# Reading a nanobody interface on a hemerythrin domain

The starting design is a nanobody that lies against a largely helical surface of a hemerythrin domain-containing protein from Defluviicoccus, touching it with all three CDR loops and part of the framework.

Target: MSNLTELGQLLHEEHFRILVAVCGLENRVGGAYECQPLDAANAEDRHQLEELVAALDEVIGHHAFEETVIFPLIRQCGKRELTNALAIEHLAIEPMAMRLRVVADAMLQSGTGAERWSEFRAAASALIAEVLQHLQKEELNIVQHLDEFLDPQMDHQLALDHLADRANSRQPAFAL

Starting binder: EVQLVESGGGLVQAGGSLRLSCVASGIGPLSIGMAWYRQPPGNERDWVATIASTTLLYADSVKGRFTVSRDNAKNTLYLQMNSLEPEDTATYYCWDQRRRIWGQGTLVTVSS

Structure prediction before any mutation:
């Protein structure tokens, strides 16, 4: 079975945006690039930082949706241990995402010095490690199996509700 | 600061009904996603119902007996509980999706 439900497709797209924005930093924040900071004056680096901030702004809302809507449905079908582990991972990831978001935003507003670049690399490296395993677990155990928990009508309505909630929750990329 | 305050709990005979309310105090409205949970004495907190904008979701144990709703003008989430059973005895909590906060709870006791 490989067809995603409508809601599964939305969650998959959110995972993809977060994965690309966060794990796409891996080569840049490694030791070989210690002296090559992301530079907000460079158009490509600025775009990368802006995409990162946008993806990080989605994390808390994404986790909150899963915890309020998805995890309860899965728990009553006997996957209590899985959802408990995922919720604990959310609690670990969110402070890391918030820390990285703050540093990235400061780089966009005020530029990058050696200290801020060092902080960025540390925050990004910590988040990458947690996010990759977490998203893989959700893709394999939840996203690909939503049709087992949702009939098509409920799937459709939840997808519409999720899109509406995302639209109402979005903050401007440059807000501080 | 937003706080959630549940009310409407109490003692009721089996087969009876209660309506619980959850009111947000402070600056912001209730989130589009809201949920009810309950914690039976000595047990873990269990999911009861979710309202996700227009979609209503219920735990299997309460389907057909409980109805979740909201009144945005009053900034209030409701749980209508009908055909109550002794197994429904619990402290009931509301949950605000966006803020990730719990209310203080309201006790429902269903006597046989």

CDR1 sits by target Asn168, CDR2 reaches from target Thr68 to Asp161, and CDR3 meets the region around target Ala64 and Glu67. Residues are numbered sequentially along each chain, not by an antibody scheme. All structures and binding effects here are computed rather than measured, so they may be mistaken.

## L57F

Q: Binder Leu57, in CDR2, rests against target Met154. What happens with phenylalanine?

A: The mutant ranks far worse than the incumbent, the best design so far. It has no reliable modelled pose, but the rigid ring may be too bulky here.

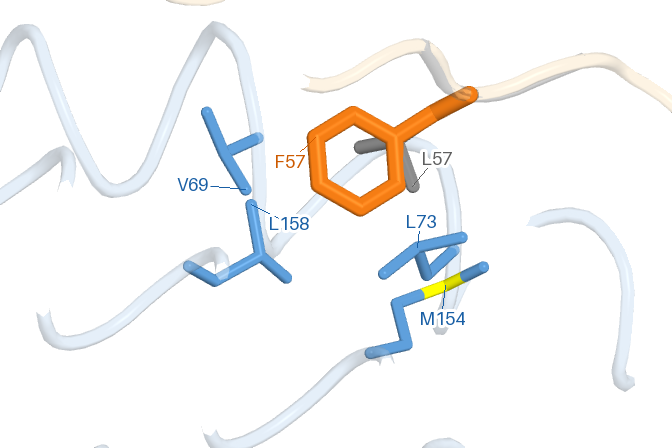
L57F overlaid on the incumbent's pose, with the old side chain gray, the new one orange, and target Val69, Leu73, Met154 and Leu158 blue. These views use one predicted model apiece and draw its polar contacts as dashes; only those that persist from model to model count as bonds in the text.

## R100K

Q: In CDR3, binder Arg100 touches target Ala64 and forms salt bridges with Glu67 and Glu94. How does lysine compare?

A: It is predicted to bind far worse, and its placement is uncertain. Lysine keeps the charge, so bridging both glutamates probably takes arginine's broad guanidinium group.

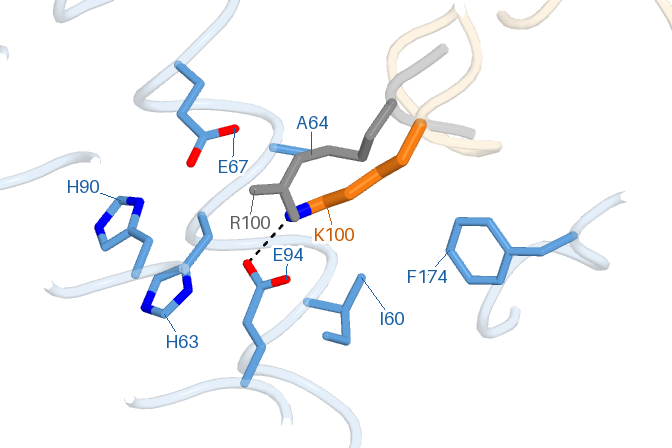
R100K with target Ala64, Glu67 and Glu94.

## R100L

Q: What if leucine replaces binder Arg100 beside those two target glutamates?

A: This mutant falls far behind in the prediction. No trustworthy pose emerges, but leucine cannot form salt bridges and would likely leave the acids without a partner.

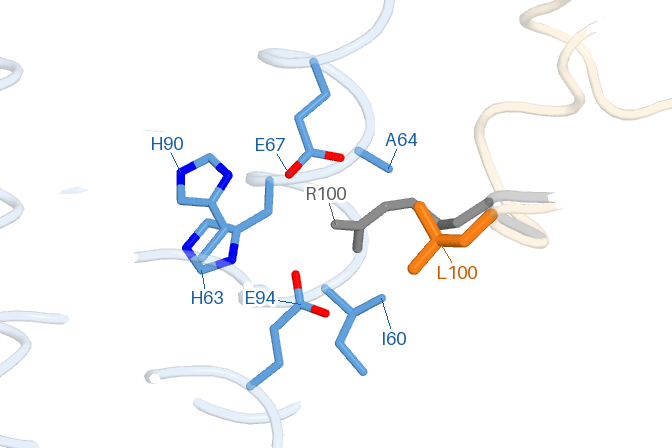
R100L overlaid on the incumbent's pose, near target Ala64, Glu67 and Glu94.

## T50I

Q: Binder Thr50, in CDR2, hydrogen-bonds to the backbone of target Thr68. How does isoleucine fare?

A: It ranks far worse, and the binder cannot be placed with confidence. Isoleucine is similarly branched but larger and lacks the hydroxyl, so a lost bond or crowding may be responsible.

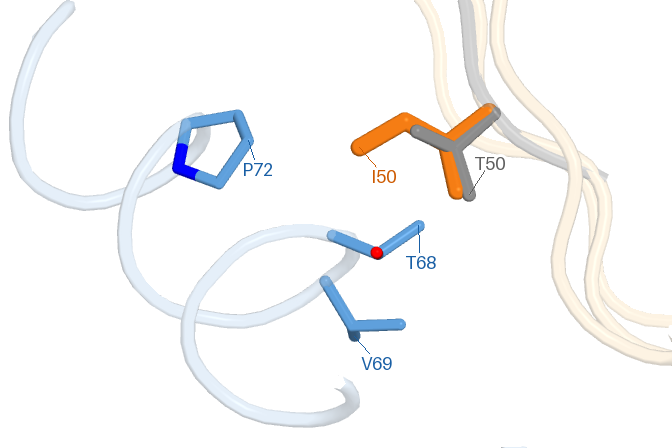
T50I overlaid on the incumbent's pose, near target Thr68, Val69 and Pro72.

## I32Y

Q: Binder Ile32, in CDR1, leans on target Asn168. What does tyrosine do?

A: The mutant is predicted to bind far better and becomes the incumbent. Tyr32 covers target Ala164, Asp165 and Asn168. This broader contact with the helix plausibly outweighs the loss of a salt bridge between binder Asp46 and target Arg80.

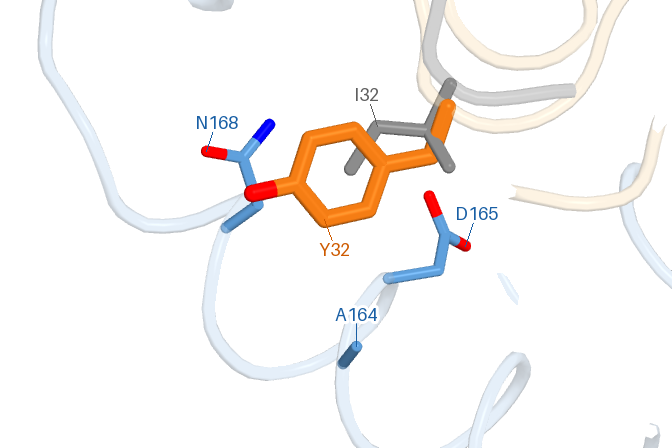
I32Y with target Ala164, Asp165 and Asn168.

## A59P

Q: Binder Ala59, in CDR2, only grazes target Gln76. How does proline compare?

A: The two rank about level, so the incumbent stays. Pro59 fits against target Gln76, but binder Asp60 loses its backbone hydrogen bond to that residue, and the effects may cancel.

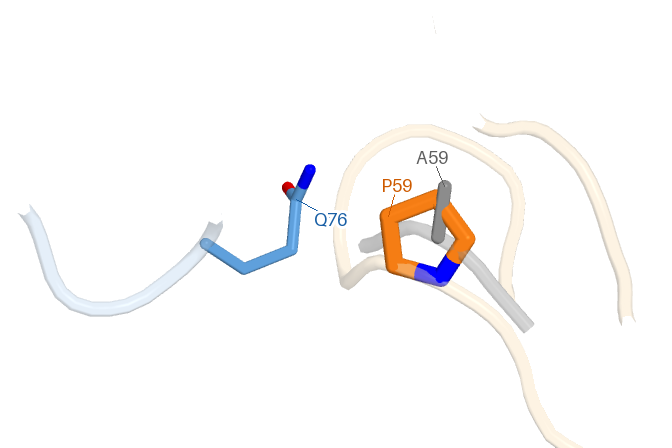
A59P with target Gln76.

## T55K

Q: In CDR2, binder Thr55 touches target Leu158 and hydrogen-bonds to Asp161 through both backbone and side chain. What happens with lysine?

A: Predicted binding is far worse, with no dependable pose. Although lysine could pair with an aspartate, its long chain probably cannot reproduce threonine's close fit.

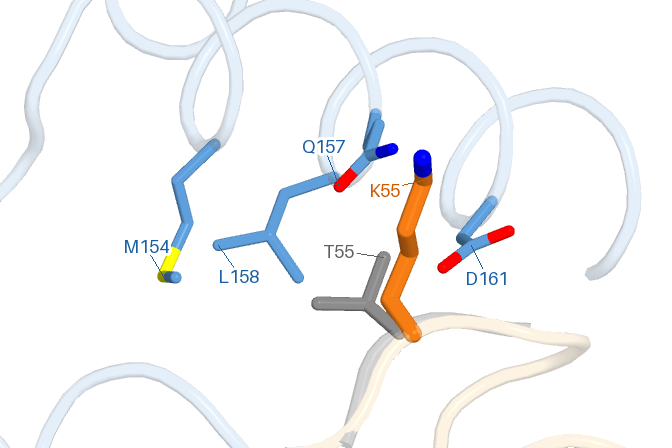
T55K overlaid on the incumbent's pose, near target Leu158 and Asp161.

## R99N

Q: Binder Arg99, in CDR3, has no lasting contact with the target. How does asparagine fare?

A: It comes out far behind in the prediction. Asn99 makes no lasting contact either. Binder Tyr32 and Arg98 lose their packing against target Asn168 and Ser169, respectively, while binder Asp46 regains its salt bridge. The effect may be indirect, through loop shape.

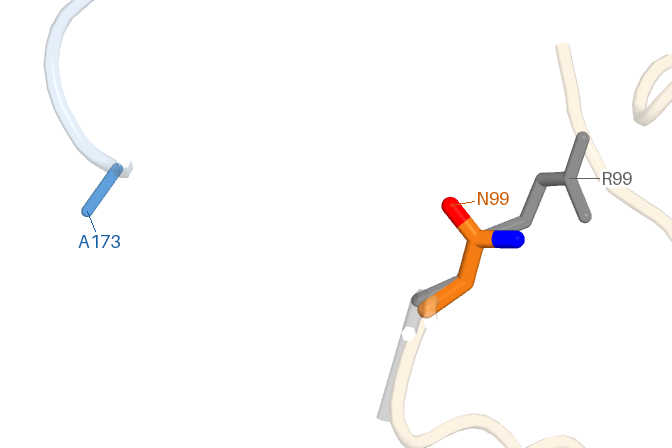
R99N with target Ala173.

## R99F

Q: What if phenylalanine replaces the same unengaged binder Arg99?

A: This also ranks far worse. Phe99 finds no steady partner, and binder Arg98 again loses its packing on target Ser169, though binder Asp46 and Thr54 gain bonds to target Arg80 and Gln157. The contacts do not readily explain so large a drop.

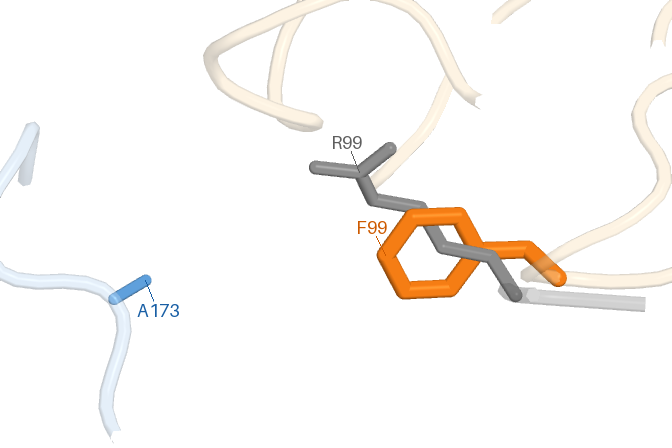
R99F with target Ala173.

## Y32D

Q: Binder Tyr32 lies across target Ala164, Asp165 and Asn168. What does aspartate do there?

A: The mutant is predicted to bind worse. Asp32 hydrogen-bonds to target Asn168, but it gives up the ring's packing and sits close to target Asp165, which probably repels it.

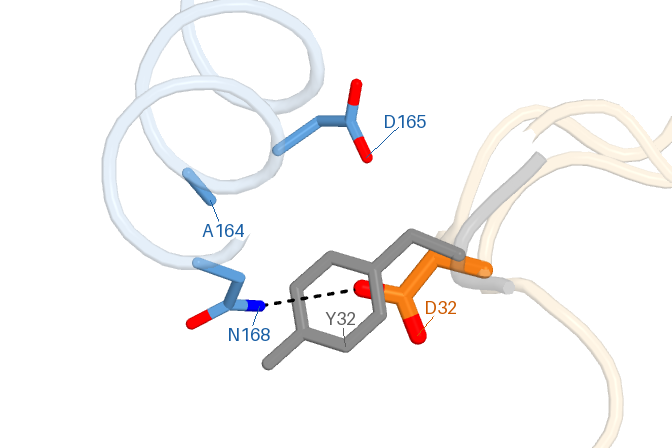
Y32D with target Ala164, Asp165 and Asn168.

## A52Y

Q: Binder Ala52, in CDR2, just brushes target Val69, Leu158 and Asp161. How does tyrosine compare?

A: It comes out ahead in the prediction and joins I32Y in the incumbent. Tyr52 nestles against target Phe65, Val69, Leu158, Asp161, His162 and Asp165, hydrogen-bonding to the last two. It seems to fill a partly greasy, partly polar hollow between helices.

Nearby, binder Ser53 gains a hydrogen bond to target Asp161 as binder Thr54 and Thr55 lose their backbone bonds to it. Binder Tyr32 also stops packing against target Asn168.

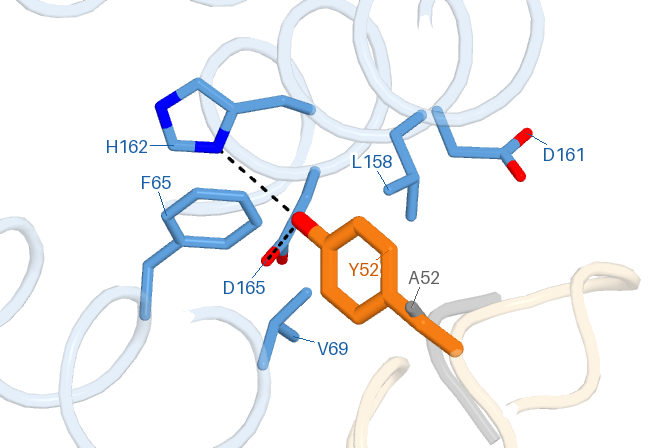
A52Y with target Phe65, Val69, Leu158, Asp161, His162 and Asp165.

## G33A

Q: Binder Gly33, in CDR1, scarcely reaches target Thr68. What happens with alanine?

A: The mutant ranks worse. The added methyl meets target Thr68, but binder Gln97 loses its hydrogen bond to target Asp165, suggesting that even a little bulk here disturbs the neighbours.

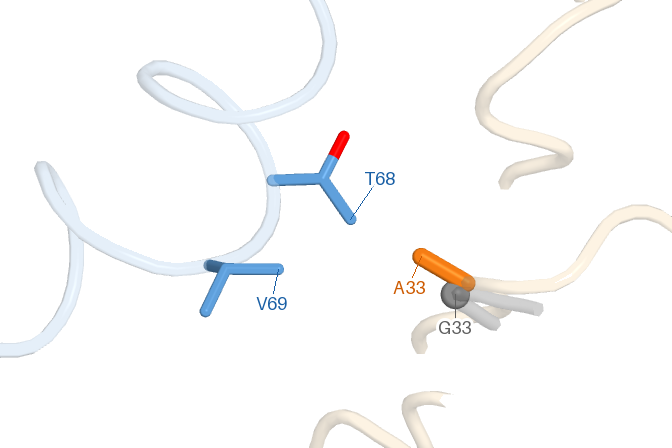
G33A with target Thr68 and Val69.

## R98N

Q: Binder Arg98, in CDR3, now forms a salt bridge with target Asp165 and a hydrogen bond with Ser169. How does asparagine fare?

A: Predicted binding hardly changes, and the edit is not kept. Asn98 only skims target Ala64 and Asp165, while binder Tyr32 settles back against target Asn168. That may compensate, or arginine's bonds may contribute little.

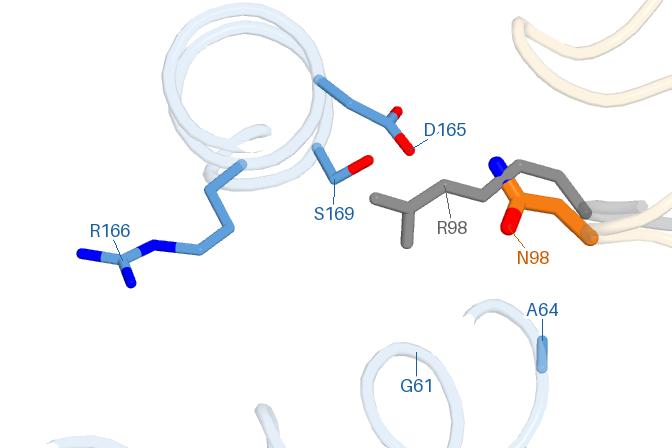
R98N with target Ala64, Asp165 and Ser169.

## Y32P

Q: Binder Tyr32 now rests on target Ala164 and Asp165 and hydrogen-bonds to Asn168. What does proline do?

A: It roughly ties in the prediction, so tyrosine stays. Pro32 still presses against target Asp165, which may be the contact that matters here. Binder Thr54 and Thr55 recover their backbone bonds to target Asp161, and binder Asp46 its salt bridge. These perhaps offset binder Tyr52 losing target Leu158 and binder Ser53 losing its bond to target Asp161.

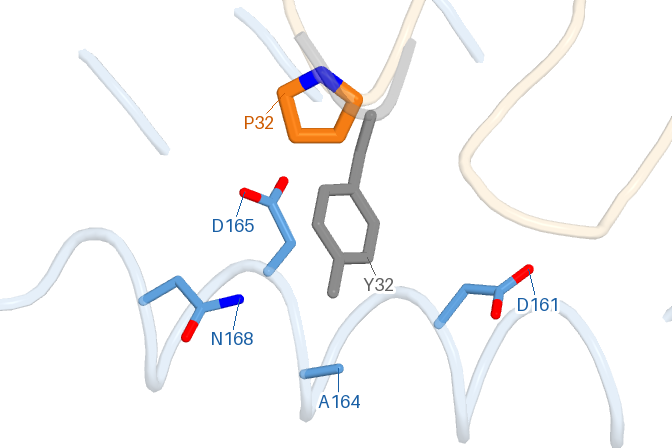
Y32P with target Asp161, Ala164, Asp165 and Asn168.

## W95E

Q: Binder Trp95, in CDR3, lies against target Thr68 and hydrogen-bonds to it. How does glutamate compare?

A: The mutant ranks about the same, leaving the incumbent in place. Glu95 has no stable target contact, and binder Tyr52, Ser53 and Gln97 also shed interactions, while binder Leu57 picks up target Val69. The contacts leave this tolerance unexplained.

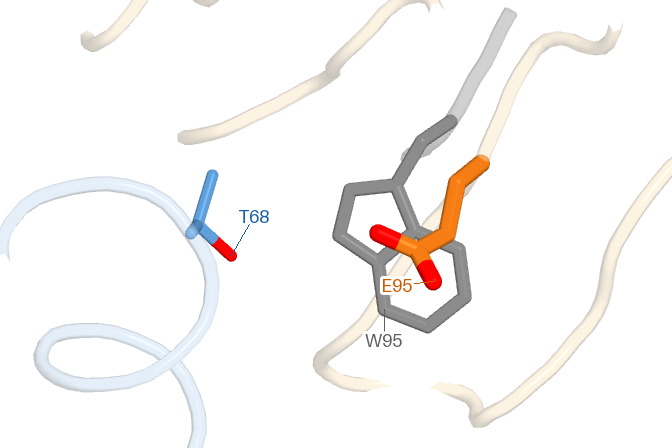
W95E with target Thr68.

## I32Y with A52Y

The best design overall carries I32Y and A52Y. It ranks far better than the start, and its interface is modelled with confidence.

Final binder: EVQLVESGGGLVQAGGSLRLSCVASGIGPLSYGMAWYRQPPGNERDWVATIYSTTLLYADSVKGRFTVSRDNAKNTLYLQMNSLEPEDTATYYCWDQRRRIWGQGTLVTVSS

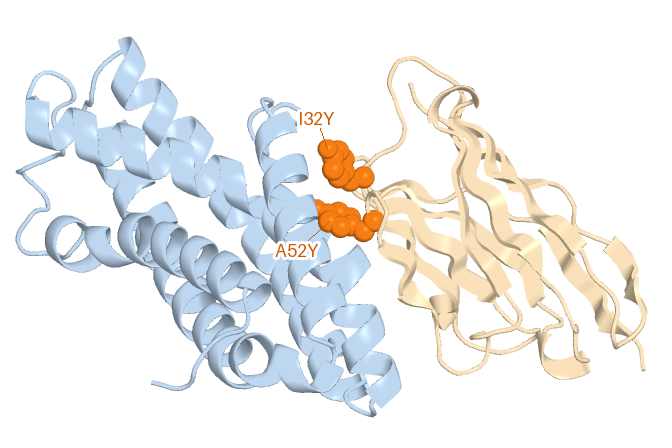
The final complex, with the target pale blue, the binder pale orange, and the I32Y and A52Y side chains as orange spheres.

## What this target wants

The predictions favor a binder that packs closely around target Asp165. Tyrosine at binder position 52 offers both a ring and a hydroxyl between the helices. Position 32 suits an uncharged side chain that lies against that aspartate: tyrosine or, at least alongside Tyr52, proline.

They also favor keeping binder Arg100 for target Glu67 and Glu94, the small polar binder Thr50 and Thr55, and binder Leu57 against target Met154. Binder Arg99 matters for reasons its contacts do not reveal, whereas A59P, R98N and W95E are each tolerated.

The binder edits to avoid, going by the predictions, are a negative charge at 32, added bulk at 33 or 57, isoleucine at 50, lysine at 55, and the loss of arginine at 99 or 100.